# Reading an antibody interface on a NIPSNAP domain-containing protein

A tyrosine projects from a helix of the target, a bacterial NIPSNAP domain-containing protein, and both chains of the starting antibody Fv reach it. Around it, helices and strands offer hydrophobic and charged side chains.

Target sequence: MIFEMRIYTIKIGQLNNYINHFETIGMPIISKYATLVGYWHTEIGELNQVIHIWSYHDLNERSQKRIELYKDSEWLTEFIPEAMNMLEKQESKILSAANFSPIK

Starting design: VH: QITLKESGPTLVKPTQTLTLTCSFSGFSLTTGLVSVGWIRQPPGKALEWLALINYKDEKSHTTSLKTRLTISKDTSKNQVVLTMTNMDPVDTATYYCARFSILGLGSQLAIDIWGQGTTVTVSS VL: ELVLTQPPSVSAAPGQKVTISCSGSSSNFLLYEISWYQQLPGTAPKLLIYDQLPASSGIPDRFSGSKSGTSATLGITGLQTGDEADYYCGTSDTSPDTFVFGGGTELTVL

In silico complex, binder last:
């Protein structure tokens, strides 16, 4: 099991709009291709960020599922255009669980 | 329509400093999703990335040329400038300005828009 | 630092399929989003593939990308004489943002 942590910095004033767009449009689509572990936004520290973690069996599955997602016409036409307009920065990390992690 | 265009001298003498300007239109350096950088290609040889600058003025340079390269920007003019010191005949190449972008919800840069390039000859 | 290695040349006949490999020096190669560039003679390079997907809707379906283990592959089916070009793989790293190309592959269509 591997995990991908994505950290998006949202443009000032757009955080709630981004979360709403993801909840109503994005999440129903991406749920067909990926497993959400958790989805957070920052309260203190570096503001206007969403931080979300996804799980995959391995990197090959992640690669295949990303191809399938980016062939989904609703993803490309209904979610991506507005989402990209709200983003300032995108970061990603691939994680392996420590043996003591409750999620592994 | 997104364009980038290189300008500067086409002939420099050995030891001189090369200054190239990239003028771009159709986008601005205002988010972390795009950066502007430089690539060169000696005649008949491979592409070589040189330098990159982002919207926060964070800069990077290829390790082998780090001490010779300076990259800067003027956001109000949509320009990026590359300076390369102590030019040598081996630096003869076509120099490209390009846009480096994160595409879709990716996490790494690709070079999605290229200038036409400018050929610089270093000769006595 | 990641090193990308490509064969110096490949050739195939019109109508055939050809593949161009891009081998990475890192055991974590699958984490890298590999891009592919076509450079027609006398022109600037053009982005074809980004992370196994066509970079834009204008890219012919004949071009495909794949990645497995420590290698990425550009596939070209229905080969045409106009596909004769140099092909480069590339990727970036972060902190700081840097970029690297493979050595390039010359495709000859005979």
């Amino acid at each position: 099991m591997i995990f991908e942590m994505r950290i998006y910095t949202i443009k000032i004033g757009q955080l709630n709009n981004y979360i709403n767009h993801f909840e109503t449009i994005g999440m129903p689509i991406i749920s067909k291709y990926a497993t959400l572990v958790g989805y957070w936004h920052t309260e203190i520290g570096e503001l206007n960020q969403v931080i979300h973690i996804w799980s995959y069996h391995d990197l090959n599955e992640r690669s295949q599922k990303r191809i399938e997602l980016y062939k989904d016409s609703e993803w490309l036409t209904e979610f991506i255009p507005e989402a990209m307009n709200m983003l300032e920065k995108q970061e990603s990390k691939i994680l392996s669980a420590a043996n003591f992690s409750p999620i592994k | 329509q997104i364009t980038l265009k290189e300008s500067g001298p086409t002939l420099v003498k050995p030891t001189q400093t090369l200054t190239l300007t990239c003028s771009f239109s159709g986008f601005s350096l205002t988010t972390g999703l795009v950066s502007v950088g430089w690539i060169r290609q000696p005649p008949g040889k491979a592409l070589e990335w040189l330098a990159l600058i982002n919207y926060k003025d964070e800069k990077s340079h290829t390790t082998s040329l780090k001490t010779r390269l300076t990259i800067s920007k003027d956001t109000s003019k949509n320009q990026v400038v590359l300076t390369m010191t102590n030019m040598d005949p081996v630096d003869t190449a076509t120099y490209y300005c390009a846009r480096f972008s994160i595409l879709g919800l990716g996490s790494q840069l690709a070079i999605d828009i290229w200038g036409q390039g400018t050929t610089v000859t270093v000769s006595s | 630092e990641l090193v990308l290695t490509q064969p110096p040349s490949v050739s195939a006949a019109p109508g055939q399929k050809v593949t161009i490999s891009c081998s990475g020096s890192s055991s974590n190669f699958l984490l890298y989003e590999i891009s592919w560039y076509q450079q027609l003679p006398g022109t600037a390079p053009k982005l074809l593939i980004y992370d196994q997907l066509p970079a834009s809707s204008g890219i012919p379906d004949r071009f495909s990308g794949s990645k497995s283990g420590t290698s990425a592959t550009l596939g070209i089916t229905g080969l045409q004489t106009g596909d004769e070009a140099d092909y480069y793989c590339g990727t970036s790293d972060t902190s700081p943002d840097t970029f690297v190309f493979g050595g390039g592959t010359e495709l000859t269509v005979l």

That tyrosine is Tyr70. Numbering runs sequentially along each chain, not by an antibody scheme. Antibody residues are marked heavy-chain or light-chain, and all others are the target's. Every structure here is predicted, and every outcome is computed from those models rather than measured. The starting design is the first lead.

## Heavy-chain L105H, light-chain L31I and L53V

Q: Heavy-chain Leu105, in CDR-H3, nestles against Tyr8, Trp75, Ile80 and Met84. Light-chain Leu31 touches Leu59 and Ile94, and light-chain Leu53 touches Tyr70. What happens with histidine, isoleucine and valine, respectively?

A: The mutant ranks far worse and cannot be placed reliably. Polar histidine in hydrophobic surroundings is a plausible cause, but no substitution is isolated.

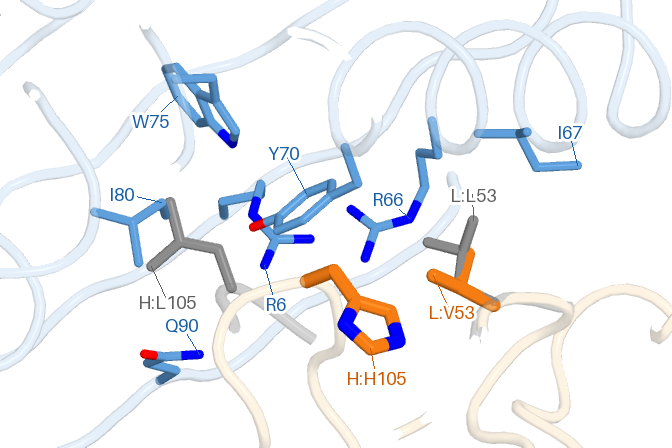
Heavy-chain L105H and light-chain L53V overlaid on the lead's pose, with old side chains gray, new ones orange and target residues, including Tyr70 and Trp75, blue. The close-ups each come from a single predicted structure, whose polar contacts are dashed; only those that persist from model to model count as bonds in the text.

## Heavy-chain T31F

Q: Heavy-chain Thr31, in CDR-H1, rests against Glu88. How does phenylalanine fare?

A: Predicted affinity is lower. The pose becomes uncertain, perhaps because the ring is too bulky beside this strand.

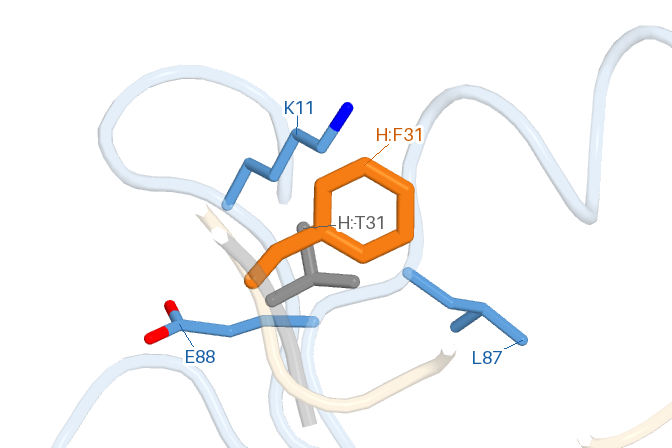
Heavy-chain T31F near Lys11, Leu87 and Glu88.

## Heavy-chain Y55S

Q: Heavy-chain Tyr55, in CDR-H2, lies against Glu88 and hydrogen-bonds to it. What does a small serine do?

A: The mutant ranks about the same, and the lead stays. Serine makes no lasting contact, and heavy-chain Thr31 also leaves Glu88. The contacts do not explain this tolerance.

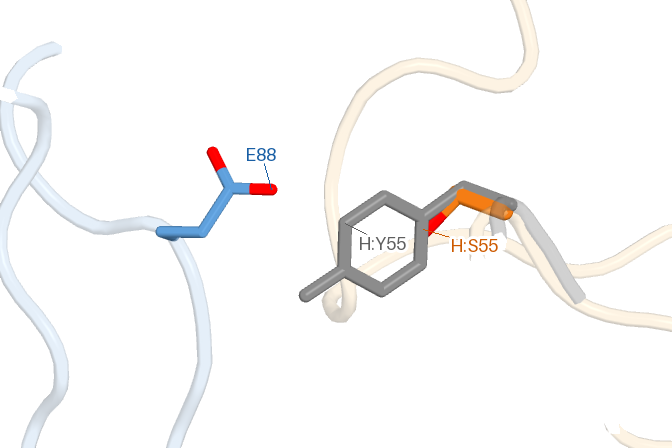
Heavy-chain Y55S beside Glu88.

## Heavy-chain I102K and Q108H, light-chain L31A

Q: In CDR-H3, heavy-chain Ile102 grazes Met84 and Gln90, while heavy-chain Gln108 has no stable target partner. Light-chain Leu31, in CDR-L1, meets Leu59 and Ile94. What follows from lysine, histidine and alanine?

A: Predicted affinity is far higher, and this becomes the current lead. The lysine hydrogen-bonds to Gln90's backbone, the histidine stays unengaged, and the alanine brushes Leu59, Arg62 and Ile94. Light-chain Glu33 gains a salt bridge with Arg66. The new polar links may explain the gain, though no single substitution can be credited.

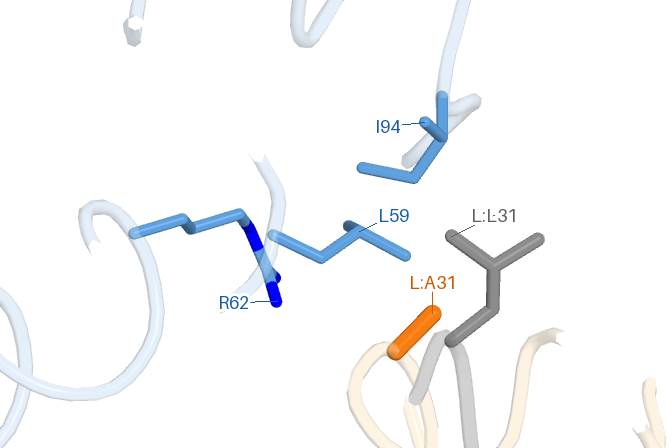
Light-chain L31A with Leu59, Arg62 and Ile94.

## Heavy-chain G104L

Q: Heavy-chain Gly104, in CDR-H3, only skims Tyr70 and Met84. What if it becomes leucine?

A: This is expected to help and is carried forward. Leucine lies against Tyr70 and hydrogen-bonds to it through the backbone. Covering the aromatic ring probably outweighs a lost contact between heavy-chain Leu33 and Met84.

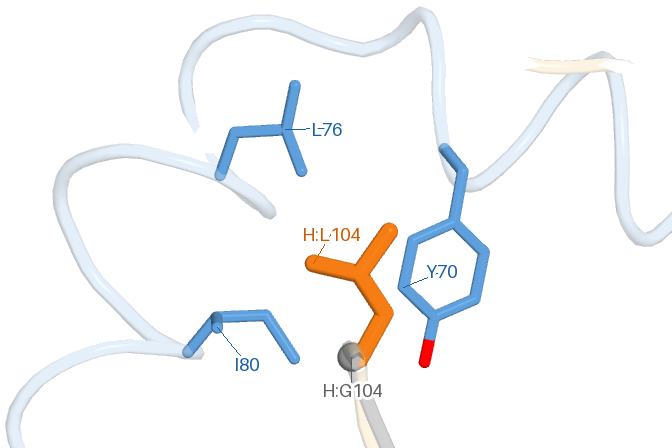
Heavy-chain G104L with Tyr70, Leu76 and Ile80.

## Heavy-chain S28A

Q: Heavy-chain Ser28, in CDR-H1, makes no persistent target contact. Does alanine matter here?

A: Predicted affinity is about unchanged, and the lead stays. Alanine also lacks a partner, so the hydroxyl seems dispensable.

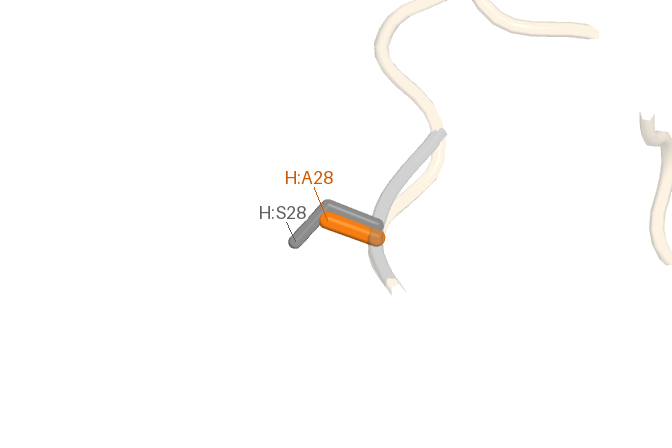
Heavy-chain S28A, with no target residue close enough to draw.

## Heavy-chain L33H and G106T, light-chain L30Y

Q: Heavy-chain Leu33 touches Gln90, to which the backbone of heavy-chain Gly106 hydrogen-bonds. Light-chain Leu30 meets Leu59 and Asn60. How do histidine, threonine and tyrosine fare?

A: They are expected to hurt greatly. No dependable pose emerges, so the cause stays unresolved.

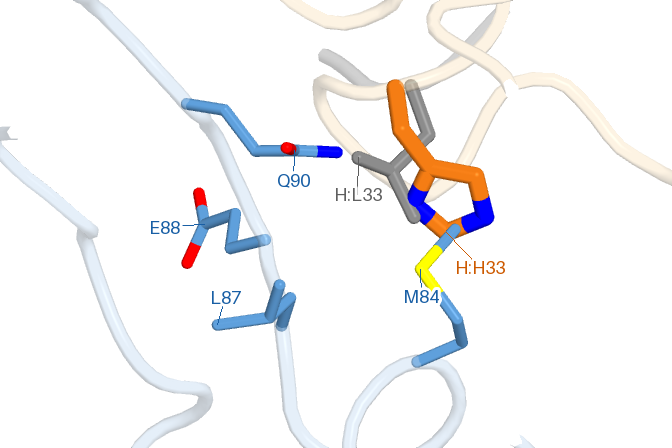
Heavy-chain L33H among Met84, Leu87, Glu88 and Gln90.

## Light-chain Q52L

Q: Light-chain Gln52, in CDR-L2, hydrogen-bonds to Ser63 and leans on Ile67. What does leucine bring?

A: The mutant ranks far worse. Leucine keeps the Ile67 contact, but its side chain cannot hydrogen-bond. This spot may prefer a polar group, though one bond hardly explains so large a drop.

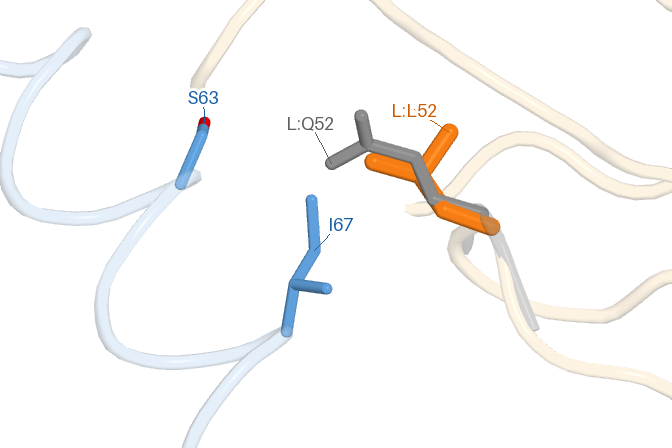
Light-chain Q52L beside Ser63 and Ile67.

## Heavy-chain T31N and G32K, light-chain N28L

Q: Heavy-chain Thr31 touches Glu88, and heavy-chain Gly32 pairs with it backbone to backbone. Light-chain Asn28 grazes Leu59. What about asparagine, lysine and leucine?

A: Predicted affinity is far lower, with no trustworthy pose. Replacing glycine might disturb the backbone pairing, but any of the three could contribute.

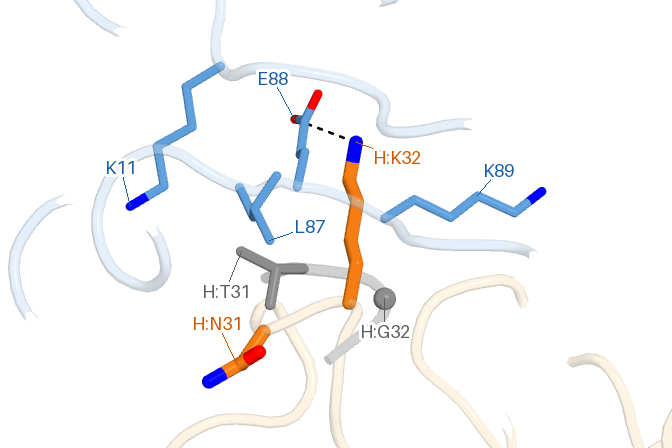
Heavy-chain G32K and T31N near Lys11, Glu88 and Lys89.

## Heavy-chain T31I, L105P and G106E

Q: Heavy-chain Thr31 meets Glu88, while the backbones of heavy-chain Leu105 and Gly106 bond to Arg6 and Gln90, respectively. What do isoleucine, proline and glutamate do?

A: The mutant ranks far worse, and its placement is uncertain. Proline restricts the backbone and might distort CDR-H3, but its effect is not isolated.

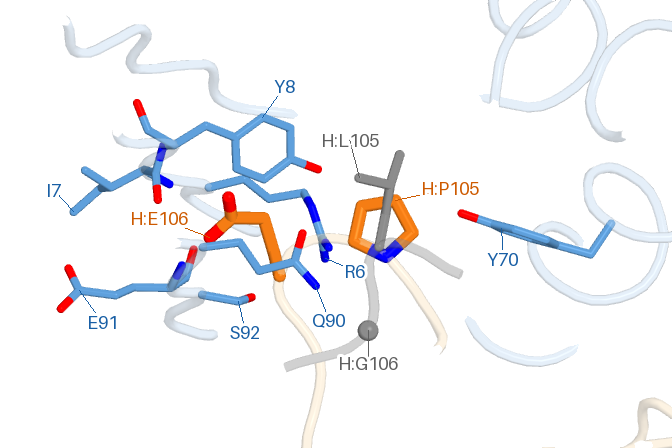
Heavy-chain L105P and G106E overlaid on the lead's pose near Arg6, Tyr8 and Gln90.

## Heavy-chain G106H

Q: Heavy-chain Gly106 holds Gln90 through its backbone. What happens with histidine alone?

A: It ranks about level and is not kept. Histidine preserves that bond and reaches Tyr70. Meanwhile light-chain Asp51 loses its Arg66 salt bridge, light-chain Gln52 its Ser63 bond, and light-chain Leu53 its Lys71 contact. Gains and losses may cancel.

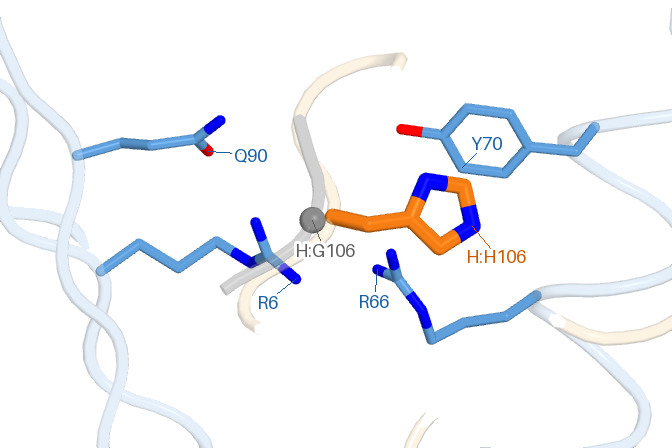
Heavy-chain G106H with Arg6, Arg66, Tyr70 and Gln90.

## Light-chain E33D

Q: Light-chain Glu33, in CDR-L1, forms a salt bridge with Arg66. How does aspartate compare?

A: Predicted affinity is lower. The bridge disappears, and several heavy-chain contacts rearrange. Aspartate has the same charge but is one carbon shorter, so it probably cannot reach.

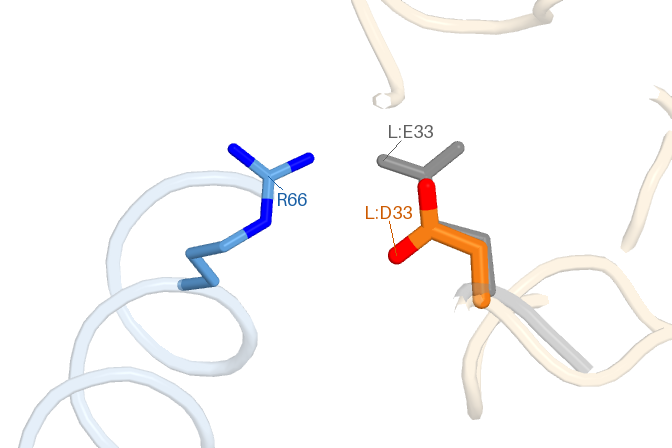
Light-chain E33D beside Arg66.

## Light-chain Q52N

Q: Light-chain Gln52 engages Ser63 and Ile67. What about asparagine, another amide?

A: It is expected to hurt. The Ile67 contact survives, but the Ser63 bond goes, as does packing elsewhere on Gln90 and Lys71. Given leucine's larger drop, both polarity and length may matter.

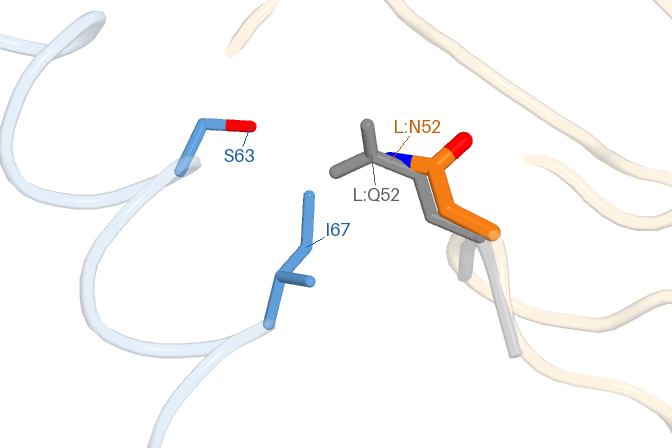
Light-chain Q52N beside Ser63 and Ile67.

## Heavy-chain Y55N

Q: Heavy-chain Tyr55 both covers Glu88 and bonds to it. How does asparagine do?

A: The mutant ranks worse. Asparagine keeps a hydrogen bond without the packing, and heavy-chain Leu33 picks up Lys89. Since serine loses both interactions without penalty, these contacts leave the result unexplained.

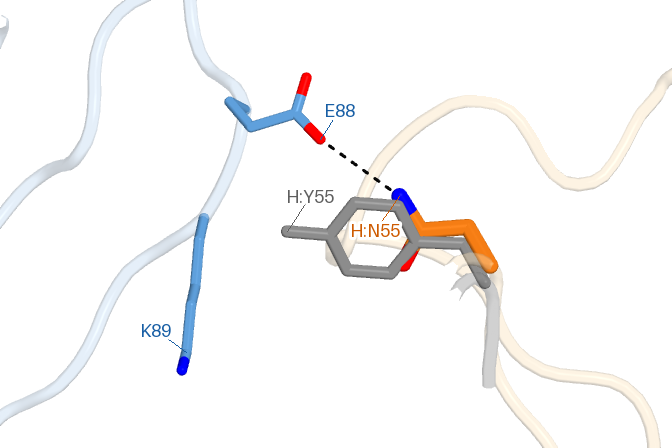
Heavy-chain Y55N near Glu88 and Lys89.

## Heavy-chain T31Y and Y55P, light-chain L53I

Q: Heavy-chain Thr31 and Tyr55 both contact Glu88, and light-chain Leu53 rests on Tyr70 and Lys71. What follows from tyrosine, proline and isoleucine?

A: Predicted affinity is far lower. Isoleucine keeps both partners, but the new tyrosine only grazes Glu88 and proline disengages. Heavy-chain Gly32 and Leu104 lose their backbone bonds. A loosened grip around Glu88 may outweigh gains such as a salt bridge from heavy-chain Glu58 to Lys89, though the substitutions cannot be separated.

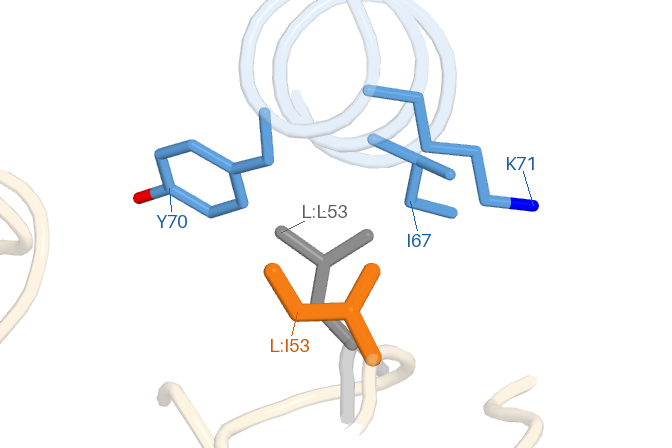
Light-chain L53I with Ile67, Tyr70 and Lys71.

## Heavy-chain L105N

Q: Heavy-chain Leu105 sits against Tyr8, Ile80 and Met84, its backbone bonded to Arg6. What does similarly sized asparagine do?

A: It is expected to hurt greatly. Asparagine retains Arg6 and Met84 and adds hydrogen bonds to Tyr8 and Gln90, but no longer packs against Tyr8 or Ile80. The new bonds probably cannot repay the lost hydrophobic contact and the cost of stripping water from an amide.

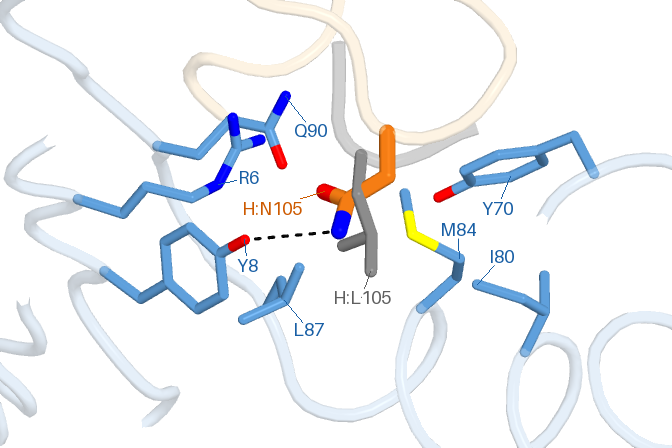
Heavy-chain L105N among Arg6, Tyr8, Ile80, Met84 and Gln90.

## Light-chain L53F

Q: Light-chain Leu53, in CDR-L2, lies along Tyr70 and Lys71. How does phenylalanine compare?

A: It ranks far worse. The ring keeps Tyr70 but trades Lys71 for Ile67, and light-chain Ala31 loses Leu59. The extra bulk may shift the light chain against the helix.

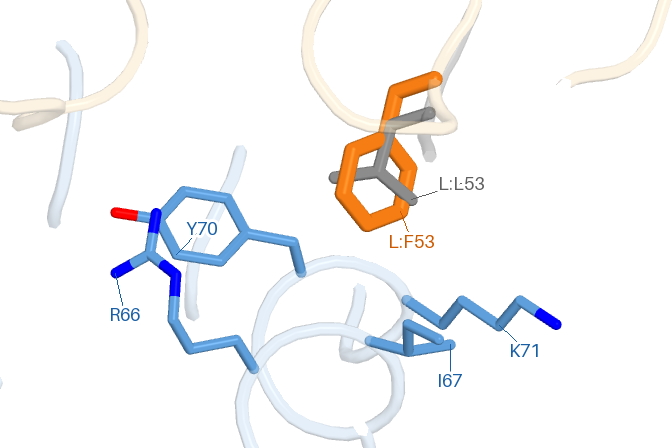
Light-chain L53F with Arg66, Ile67, Tyr70 and Lys71.

## Light-chain A31Y

Q: In the current lead, light-chain Ala31 touches Leu59. What happens with tyrosine?

A: Predicted affinity is higher, and the substitution is kept. Tyrosine lies against Arg62 and Ile94 and hydrogen-bonds to both the backbone and side chain of Ser92. Its long, polar-tipped ring seems to span helix and strand. Light-chain Gln52 loses its Ser63 bond, so that bond appears dispensable.

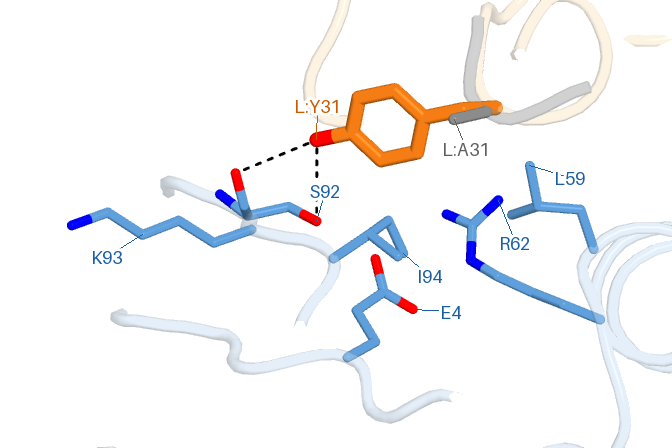
Light-chain A31Y with Leu59, Arg62, Ser92 and Ile94.

## What this target wants

The last mutant is the best overall and ranks far better than the start, with a confidently modelled interface. It carries heavy-chain I102K, G104L and Q108H, plus light-chain L31Y by way of alanine.

Final design: VH: QITLKESGPTLVKPTQTLTLTCSFSGFSLTTGLVSVGWIRQPPGKALEWLALINYKDEKSHTTSLKTRLTISKDTSKNQVVLTMTNMDPVDTATYYCARFSKLLLGSHLAIDIWGQGTTVTVSS VL: ELVLTQPPSVSAAPGQKVTISCSGSSSNFLYYEISWYQQLPGTAPKLLIYDQLPASSGIPDRFSGSKSGTSATLGITGLQTGDEADYYCGTSDTSPDTFVFGGGTELTVL

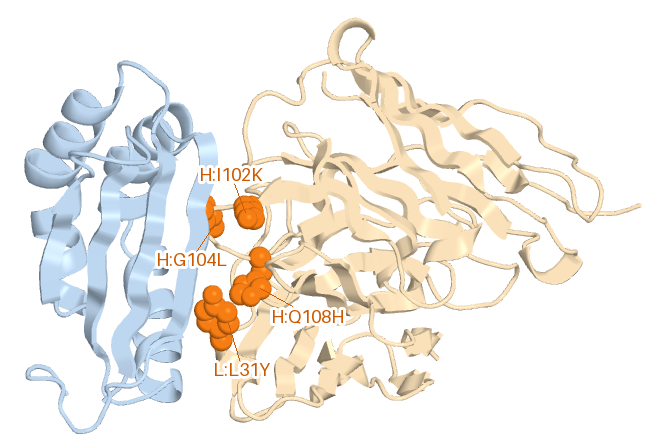
The final complex, with the target pale blue, the binder pale orange and side chains that differ from the start as orange spheres.

The predictions favor a hydrophobic CDR-H3, with heavy-chain Leu104 on Tyr70 and heavy-chain Leu105 against Tyr8, Ile80, Met84 and Leu87. Backbone bonds from heavy-chain Gly32, Leu105 and Gly106 hold Glu88, Arg6 and Gln90. They also favor light-chain Tyr31 reaching Ser92, light-chain Glu33 long enough to meet Arg66, and light-chain Gln52 and Leu53 along the helix.

They disfavor a polar residue at heavy-chain 105, phenylalanine at heavy-chain 31 or light-chain 53, asparagine at heavy-chain 55, a shorter acid at light-chain 33, and leucine or asparagine at light-chain 52.